The target is an acetyltransferase from Gammaproteobacteria.

Target sequence: MEIVKARIEQLDVISPLFDAYRVFYGQESNLSVAREFIESRLNNNESVIFLALDDEGNGLGFTQLYPSFSSVSAARTWVLNDLFVSDTARRQGVAKKLMDAAKDMGLEDKVKGLALETAESNKNAQKLYESLGYERESGTYHYFLQLQANHTV

Starting minibinder sequence: QDLYELLRRYGLVARALRGRPPDEATKRRLGDYLQQFMIAYDLDEEEDDDDLPAAFRFAHLFVINRRPADRDEAERLVRSVRNPERRRRLRAML

Predicted starting complex, target first:
């Protein structure tokens, strides 16, 4: 198993994984939507994707990070937004290796840190993140203003 | 054990549907449980049964979409799941 920082050349490996991720959450399978979304993120330098590959080059999972900042600290950060492990991963510790690659990037780039959100009910993910040194934060609310009707376009 | 608890919690939500397709919020909850399971299985030192995550994926697809083909594939894979408690939990979703 190998972890790579994905480039546009891996688009056809990432796209089915991202489509499967969306399908797990109830979206209709749509490779064109998945491909266009990932392509735009990579081409515009709006995300970094770490991709886990088996020895044959098949995708086992990915994590996607979005750039962010702390204005008060005057520093860059990363948001780890997506973590996906395929049912074909065969107990290779893919999730931990993907998270380790993200952390190594943050250290190499000398960012302030990495942030993520997880559900209160997601005890397994919480254990993983805490074992990697993440600390739970509190004291803020998250607000969302819907600006579009939920429609397919 | 994390895998047991995740299957149990998923099963409770799925049973509450009484065979109906879930709404969007429930699909999100069920998808979260599936992803938690895939991560926990990937990291589990004792469970080594690749039919288990595959069976759960198809059971999940049946639960959210109610397509008979997904149920049929889940039933096929469940027969090969070695742990009897895991088999029972998955069958209850179908």
């Amino acid at each position: 198993m190998e972890i790579v920082k994905a480039r546009i050349e891996q688009l056809d490996v990432i796209s089915p994984l991202f489509d499967a991720y969306r399908v797990f959450y109830g979206q209709e399978s749509n490779l064109s939507v998945a491909r266009e979304f990932i392509e735009s993120r990579l081409n515009n330098n709006e995300s970094v994707i770490f991709l886990a590959l088996d020895d044959e080059g098949n995708g086992l999972g990915f994590t996607q990070l979005y750039p962010s900042f702390s204005s008060v600290s005057a520093a860059r950060t990363w948001v780890l937004n997506d973590l996906f492990v395929s049912d074909t991963a065969r107990r290779q510790g893919v999730a931990k290796k993907l998270m380790d690659a993200a952390k190594d990037m943050g250290l190499e780039d000398k960012v302030k840190g990495l942030a993520l959100e997880t559900a209160e009910s997601n005890k397994n993910a919480q254990k993983l993140y805490e074992s990697l040194g993440y600390e739970r934060e509190s004291g803020t609310y998250h607000y969302f203003l819907q600006l579009q009707a939920n429609h397919t376009v | 054990q994390d895998l047991y608890e995740l299957l149990r919690r998923y099963g409770l939500v799925a049973r509450a549907l009484r065979g109906r397709p879930p709404d969007e919020a429930t699909k999100r909850r069920l998808g979260d449980y599936l992803q938690q399971f895939m991560i926990a299985y990937d990291l589990d030192e004792e469970e080594d049964d690749d039919d288990l995550p595959a069976a759960f994926r198809f059971a999940h697809l049946f639960v959210i979409n109610r397509r008979p083909a997904d149920r049929d594939e889940a039933e096929r894979l469940v027969r090969s799941v070695r742990n009897p408690e895991r088999r029972r939990r998955l069958r209850a979703m179908l």

Every structure and every effect on binding described here comes from computational prediction, not from measurement.

Problem: Describe the predicted binding consequence of Q35Y/D48E, relative to the parent (the best design so far, here the starting one).

Solution: Decline. Binder Gln35, in helix 2, lies against target Phe24, Tyr25 and Phe84 and hydrogen-bonds to the backbone of Leu83. Tyrosine keeps that bond and touches Tyr25 and Leu83, but gives up both phenylalanines. In the binder loop that follows, Asp48 forms a salt bridge with target Arg91, which Glu48 only grazes. Either substitution could be responsible, and neither is kept.

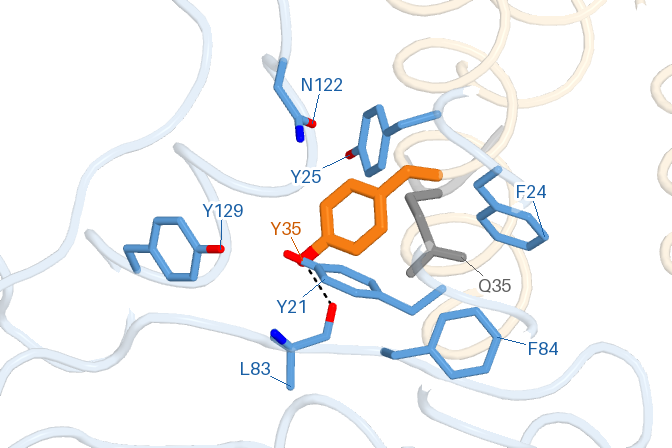
Q35Y near target Phe24, Tyr25, Leu83 and Phe84, with the old side chain gray, the new one orange and target residues blue. Throughout, dashed lines are the polar contacts of just the one model drawn; the description keeps to bonds found in a majority of the models.

Problem: What is the predicted binding outcome of L34W/D42Y?

Solution: A large reduction. In the parent, binder Leu34 rests on target Phe24, while binder Asp42 hydrogen-bonds to the target backbone from Gln92 through Ala95. The variant cannot be placed reliably on the target. A small carboxylate suits a run of backbone amides, and tyrosine probably cannot stand in for it, although the bulky tryptophan may also interfere.

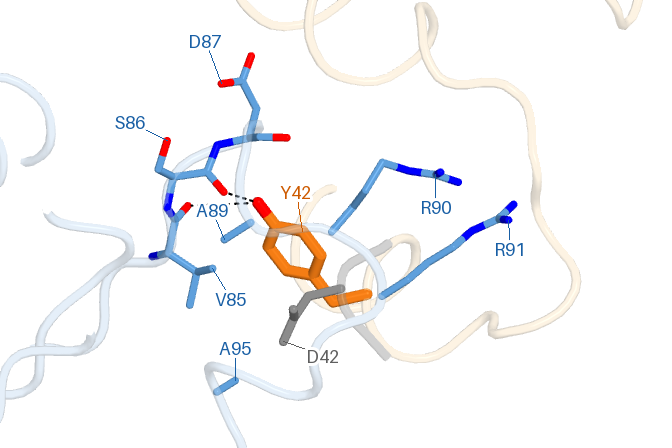
D42Y with target Val85, Asp87, Arg91 and Ala95.

Problem: True or false: L34A/Q35Y is predicted to cost the binder some of its binding.

Solution: True, much of the predicted binding is lost. Binder Leu34 and Gln35 both contact target Phe24 in the parent, and the variant has no dependable bound structure. Alanine may remove useful nonpolar surface while tyrosine crowds the neighboring site, but this step does not separate the effects.

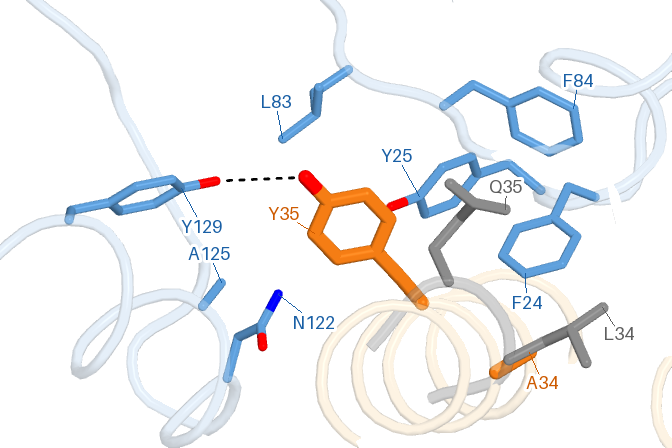
L34A/Q35Y with target Phe24, Tyr25, Leu83 and Phe84.

Problem: What is the computed effect of I39N on binding?

Solution: Decline, and a steep one. Binder Ile39 extends from helix 2 to meet target Leu83 and Ala95. With asparagine there, no convincing complex emerges. This substitution stands alone, so the position clearly matters, most likely because a polar amide is a poor partner for these nonpolar side chains.

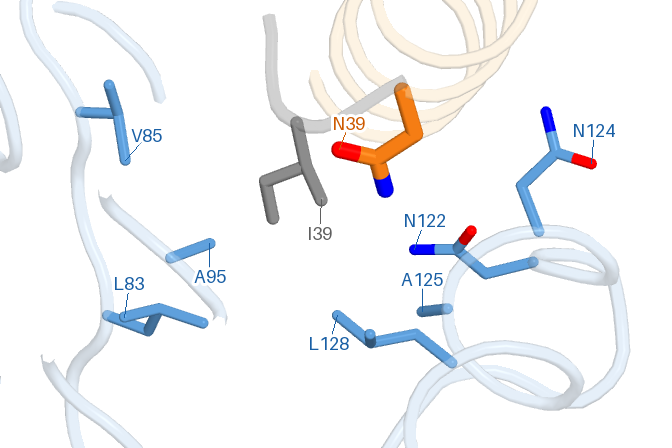
I39N with target Leu83, Val85, Ala95 and Leu128.

Problem: What happens to modelled binding with M38V?

Solution: A reduction. Binder Met38, in helix 2, lies against target Asp87, whereas valine contacts target Val85. Binder His60 gains contact with target Phe24, but that does not compensate. The shorter reach of valine, or its lower preference for helices, may explain the loss.

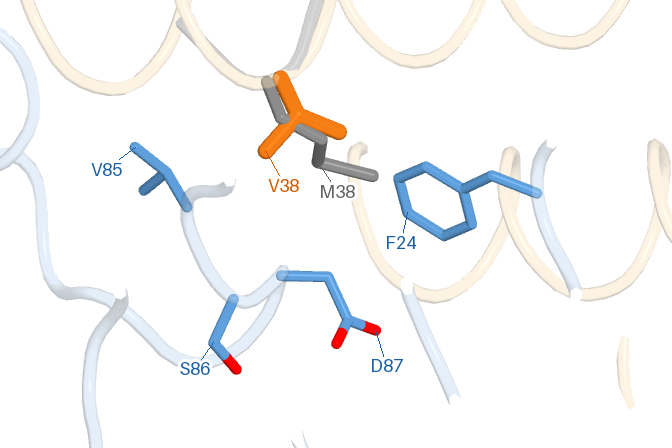
M38V with target Phe24, Val85, Ser86 and Asp87.

Problem: True or false: K27R is expected to weaken binding to the target.

Solution: False; predicted binding is retained at about the same level. Binder Lys27, in helix 2, only brushes target Phe24, Tyr25 and Gly26. Arginine keeps the positive charge and settles against Gly26, while binder Glu45 loses its backbone hydrogen bond to target Arg91. With no clear gain, the parent stays.

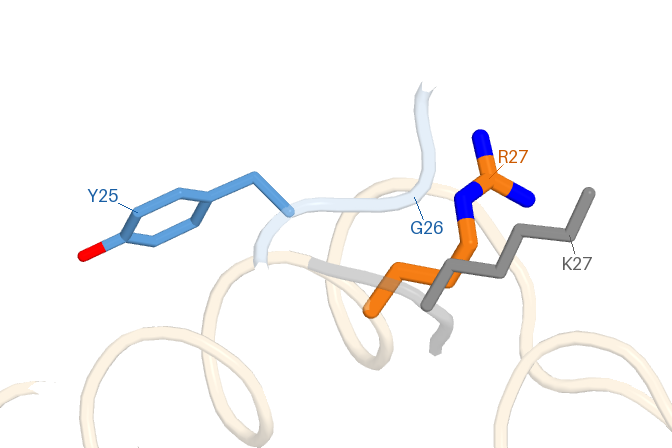
K27R with target Tyr25 and Gly26.

Problem: Give a verdict on the predicted binding consequence of R57I.

Solution: Decline, by a wide margin. Binder Arg57, in helix 3, lies against target Phe24 and forms a salt bridge with target Asp87. Isoleucine has neither the charge nor the length, and the variant's position on the target becomes uncertain. Arginine probably suits this spot because it can serve an aromatic ring and an acid at once.

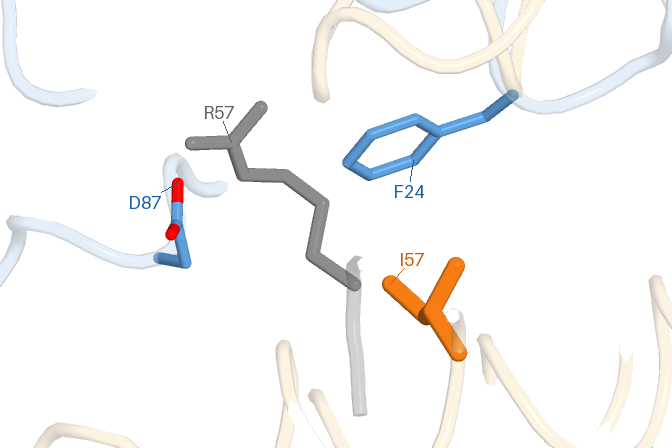
R57I, laid onto the parent's pose, with target Phe24 and Asp87.

Problem: What is the computed binding outcome of E45Q/R67Y?

Solution: A large reduction. Both positions sit in binder loops. In the parent, the backbone of Glu45 hydrogen-bonds to target Arg91, and Arg67 pairs with target Glu28. The variant yields no trustworthy complex to inspect. Tyrosine cannot make the salt bridge, and glutamine removes a negative charge near Arg91, so either could contribute.

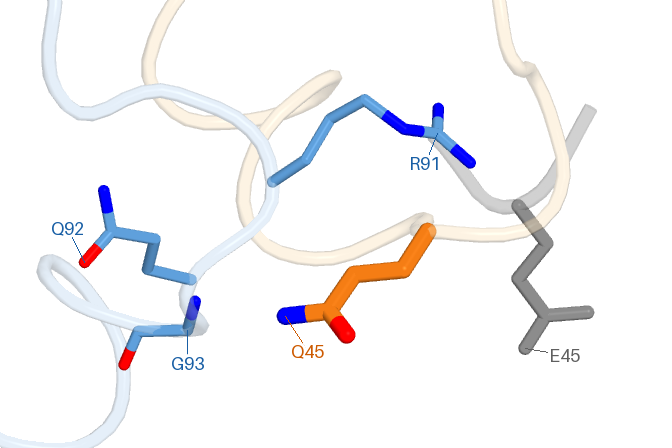
E45Q with target Arg91, Gln92 and Gly93.

Problem: True or false: A54K would cost the binder some of its predicted binding.

Solution: False; it gains binding in the prediction. Binder Ala54, in helix 3, scarcely reaches target Asp87, while lysine lies against it. A longer, positive side chain plausibly suits this acidic residue, although no salt bridge between them appears. Elsewhere, binder His60 gains contact with target Phe24, and binder Asp49 replaces Asp50 as the partner of target Arg90. A54K is carried forward in the new parent.

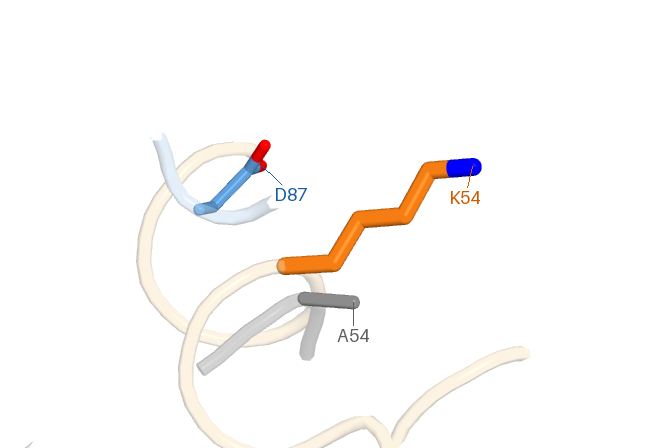
A54K with target Asp87.

Problem: Sum up what L34V/Q35F does to modelled binding.

Solution: Decline, and a severe one. Binder Val34 still touches target Phe24, as leucine does. Binder Phe35 rests against target Leu83 but cannot make glutamine's hydrogen bond to its backbone. The salt bridge from binder Asp49 to target Arg90 also disappears. Every variant with an aromatic ring at position 35 has fared worse, which suggests a poor fit, but each carries a second substitution.

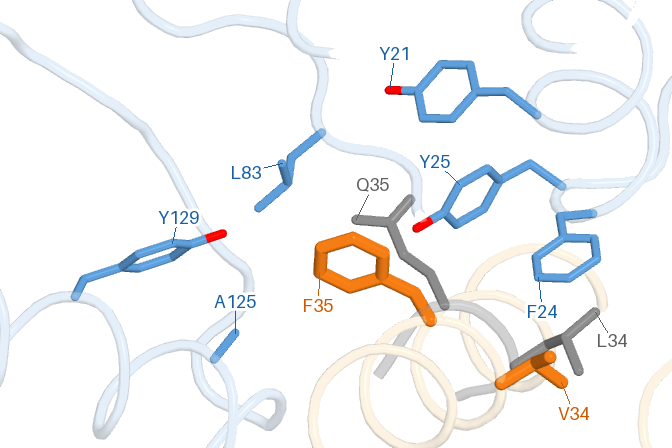
L34V/Q35F with target Tyr21, Phe24, Tyr25 and Leu83.

Problem: What is the predicted binding outcome of Q35N/E45D?

Solution: A large improvement. In this parent, the only steady contact of binder Gln35 is its hydrogen bond to the backbone of target Leu83. Asparagine keeps that bond and also nestles against target Phe24 and Tyr25, so the shorter amide may fit better. Binder Asp45 loses the backbone bond that Glu45 makes to target Arg91 and has no lasting contact of its own. New hydrogen bonds link binder Arg9, Tyr41 and Asp42 to target Ser121, Arg91 and Gly93, respectively. Neither substitution can take the credit alone, and both join A54K in the parent.

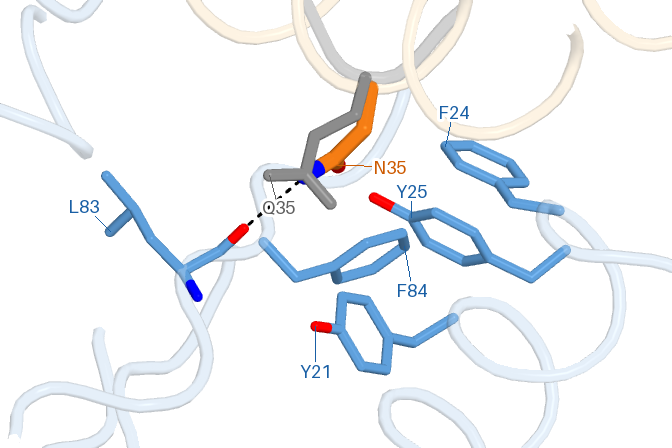
Q35N with target Tyr21, Phe24, Tyr25, Leu83 and Phe84.

Problem: True or false: I64L is computed to reduce binding to the target.

Solution: False; computed binding is essentially unchanged. Binder Ile64, in helix 3, skims target Val23 and Gly26, and leucine makes similarly faint contact with these and Phe24. The variant loses the link from binder Arg67 to target Glu28 and those from binder Asp32 and Asn35 to target Tyr25, apparently at little cost. I64L is not kept.

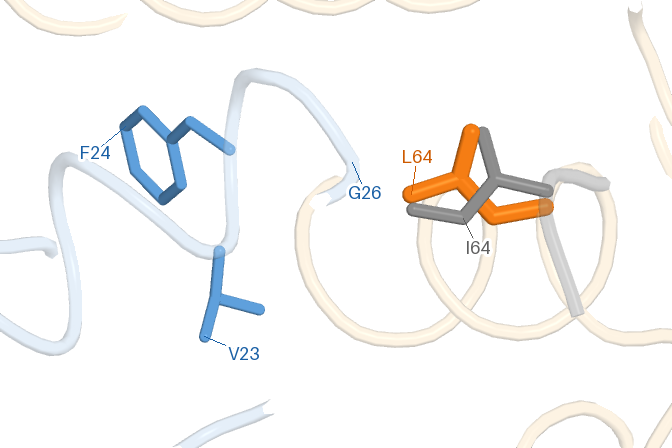
I64L with target Val23, Phe24 and Gly26.

Problem: Which verdict describes the expected effect of A16G/L43D on binding?

Solution: Decline. Binder position 16, in helix 1, has no stable contact with the target as either alanine or glycine. Binder Leu43, in helix 2, sits against target Gly93, Ala95 and Leu128, and aspartate abandons them all. Neighboring binder Asp44 also loses its hold on target Arg91. Lost nonpolar contact is a likely cause, though glycine could also loosen helix 1.

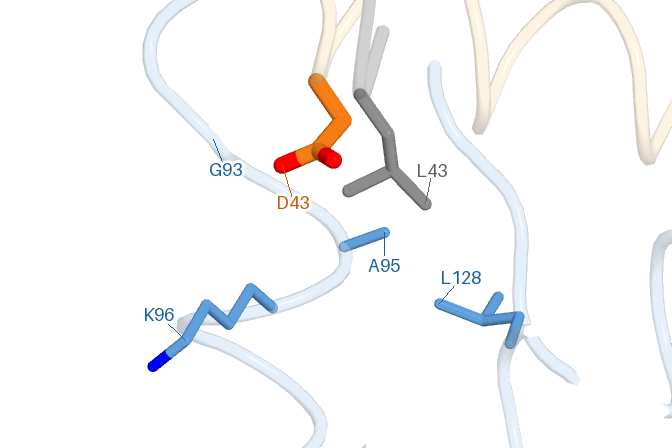
L43D with target Gly93, Ala95, Lys96 and Leu128.

Problem: What does A40L do to predicted binding?

Solution: No meaningful shift. Binder Ala40, in helix 2, hardly meets target Asn124. Leucine makes fuller contact, while binder Asp44 loses its salt bridge with target Arg91. The changes may offset each other, or a nonpolar group may simply gain little beside a polar amide. The parent is unchanged.

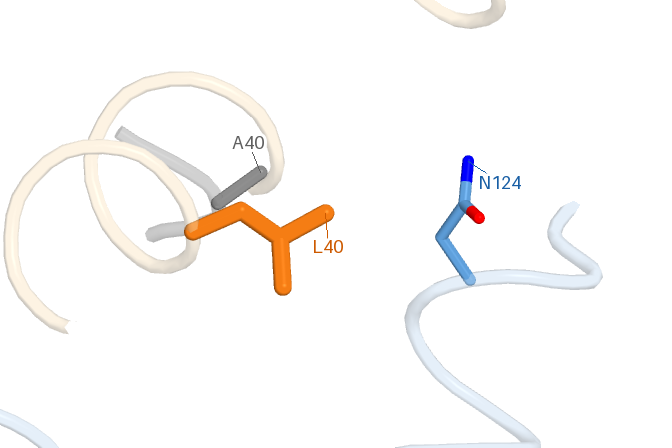
A40L with target Asn124.

Problem: True or false: L43D alone would cost the binder some of its modelled binding.

Solution: True, modelled binding weakens. Aspartate again gives up the contacts of binder Leu43 with target Gly93, Ala95 and Leu128, and binder Arg86 ends up near the like-charged target Arg91. This step shows that L43D is unfavorable even without A16G, probably because a short, charged side chain cannot cover a nonpolar patch. It is not kept.

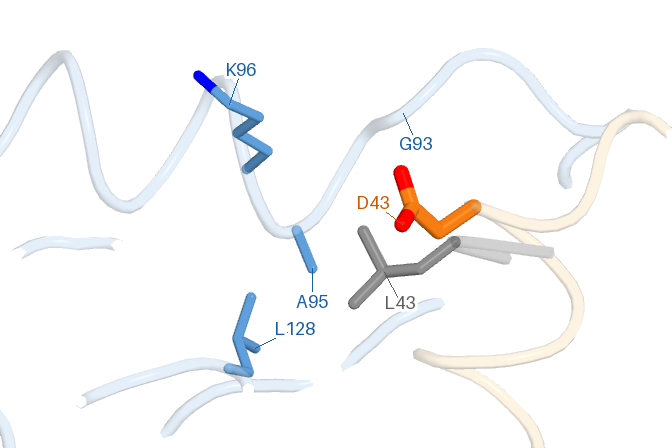
L43D beside target Gly93, Ala95, Lys96 and Leu128.

The best design overall is Q35N/E45D/A54K. It is predicted to bind far better than the starting design, and its interface is modelled with confidence.

Final sequence: QDLYELLRRYGLVARALRGRPPDEATKRRLGDYLNQFMIAYDLDDEEDDDDLPKAFRFAHLFVINRRPADRDEAERLVRSVRNPERRRRLRAML

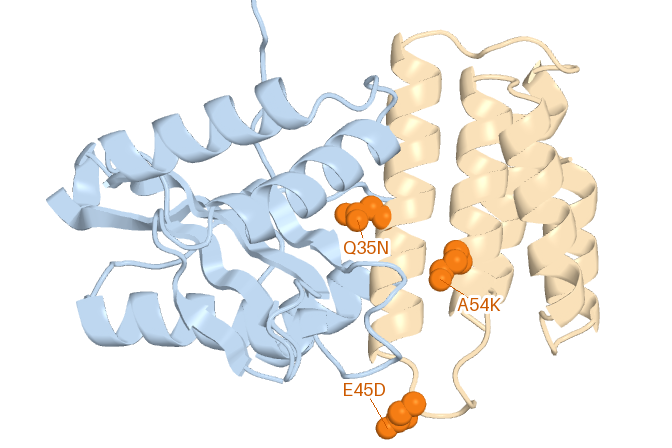
The whole final complex, with the target pale blue, the binder pale orange and the side chains of Q35N/E45D/A54K as orange spheres.

The predictions favor a binder whose helix 2 carries most of the interface. Position 35 does best with a compact amide that hydrogen-bonds to the backbone of target Leu83 beside Phe24 and Tyr25, though asparagine is tested only together with E45D. Binder Asp42 offers a small acid to the target backbone from Gln92 to Ala95. Binder Ile39 and Leu43 supply nonpolar side chains for target Leu83, Ala95 and Leu128, while binder Leu34 and Met38 cover target Phe24.

On helix 3, the predictions favor long, positive side chains at positions 54 and 57, facing target Asp87. Binder Tyr41 and the acidic loop after helix 2 engage target Arg91, although individual loop contacts can be lost with little effect. The substitutions tried at binder positions 27, 40 and 64 make little difference.

The clearest things to avoid, each predicted to weaken binding on its own, are a polar amide at binder position 39, an acid at 43, valine at 38 and isoleucine in place of Arg57. Aromatic rings at 35 and 42, replacements for Leu34 and the pair E45Q/R67Y also look unfavorable, but that evidence comes only from combined substitutions.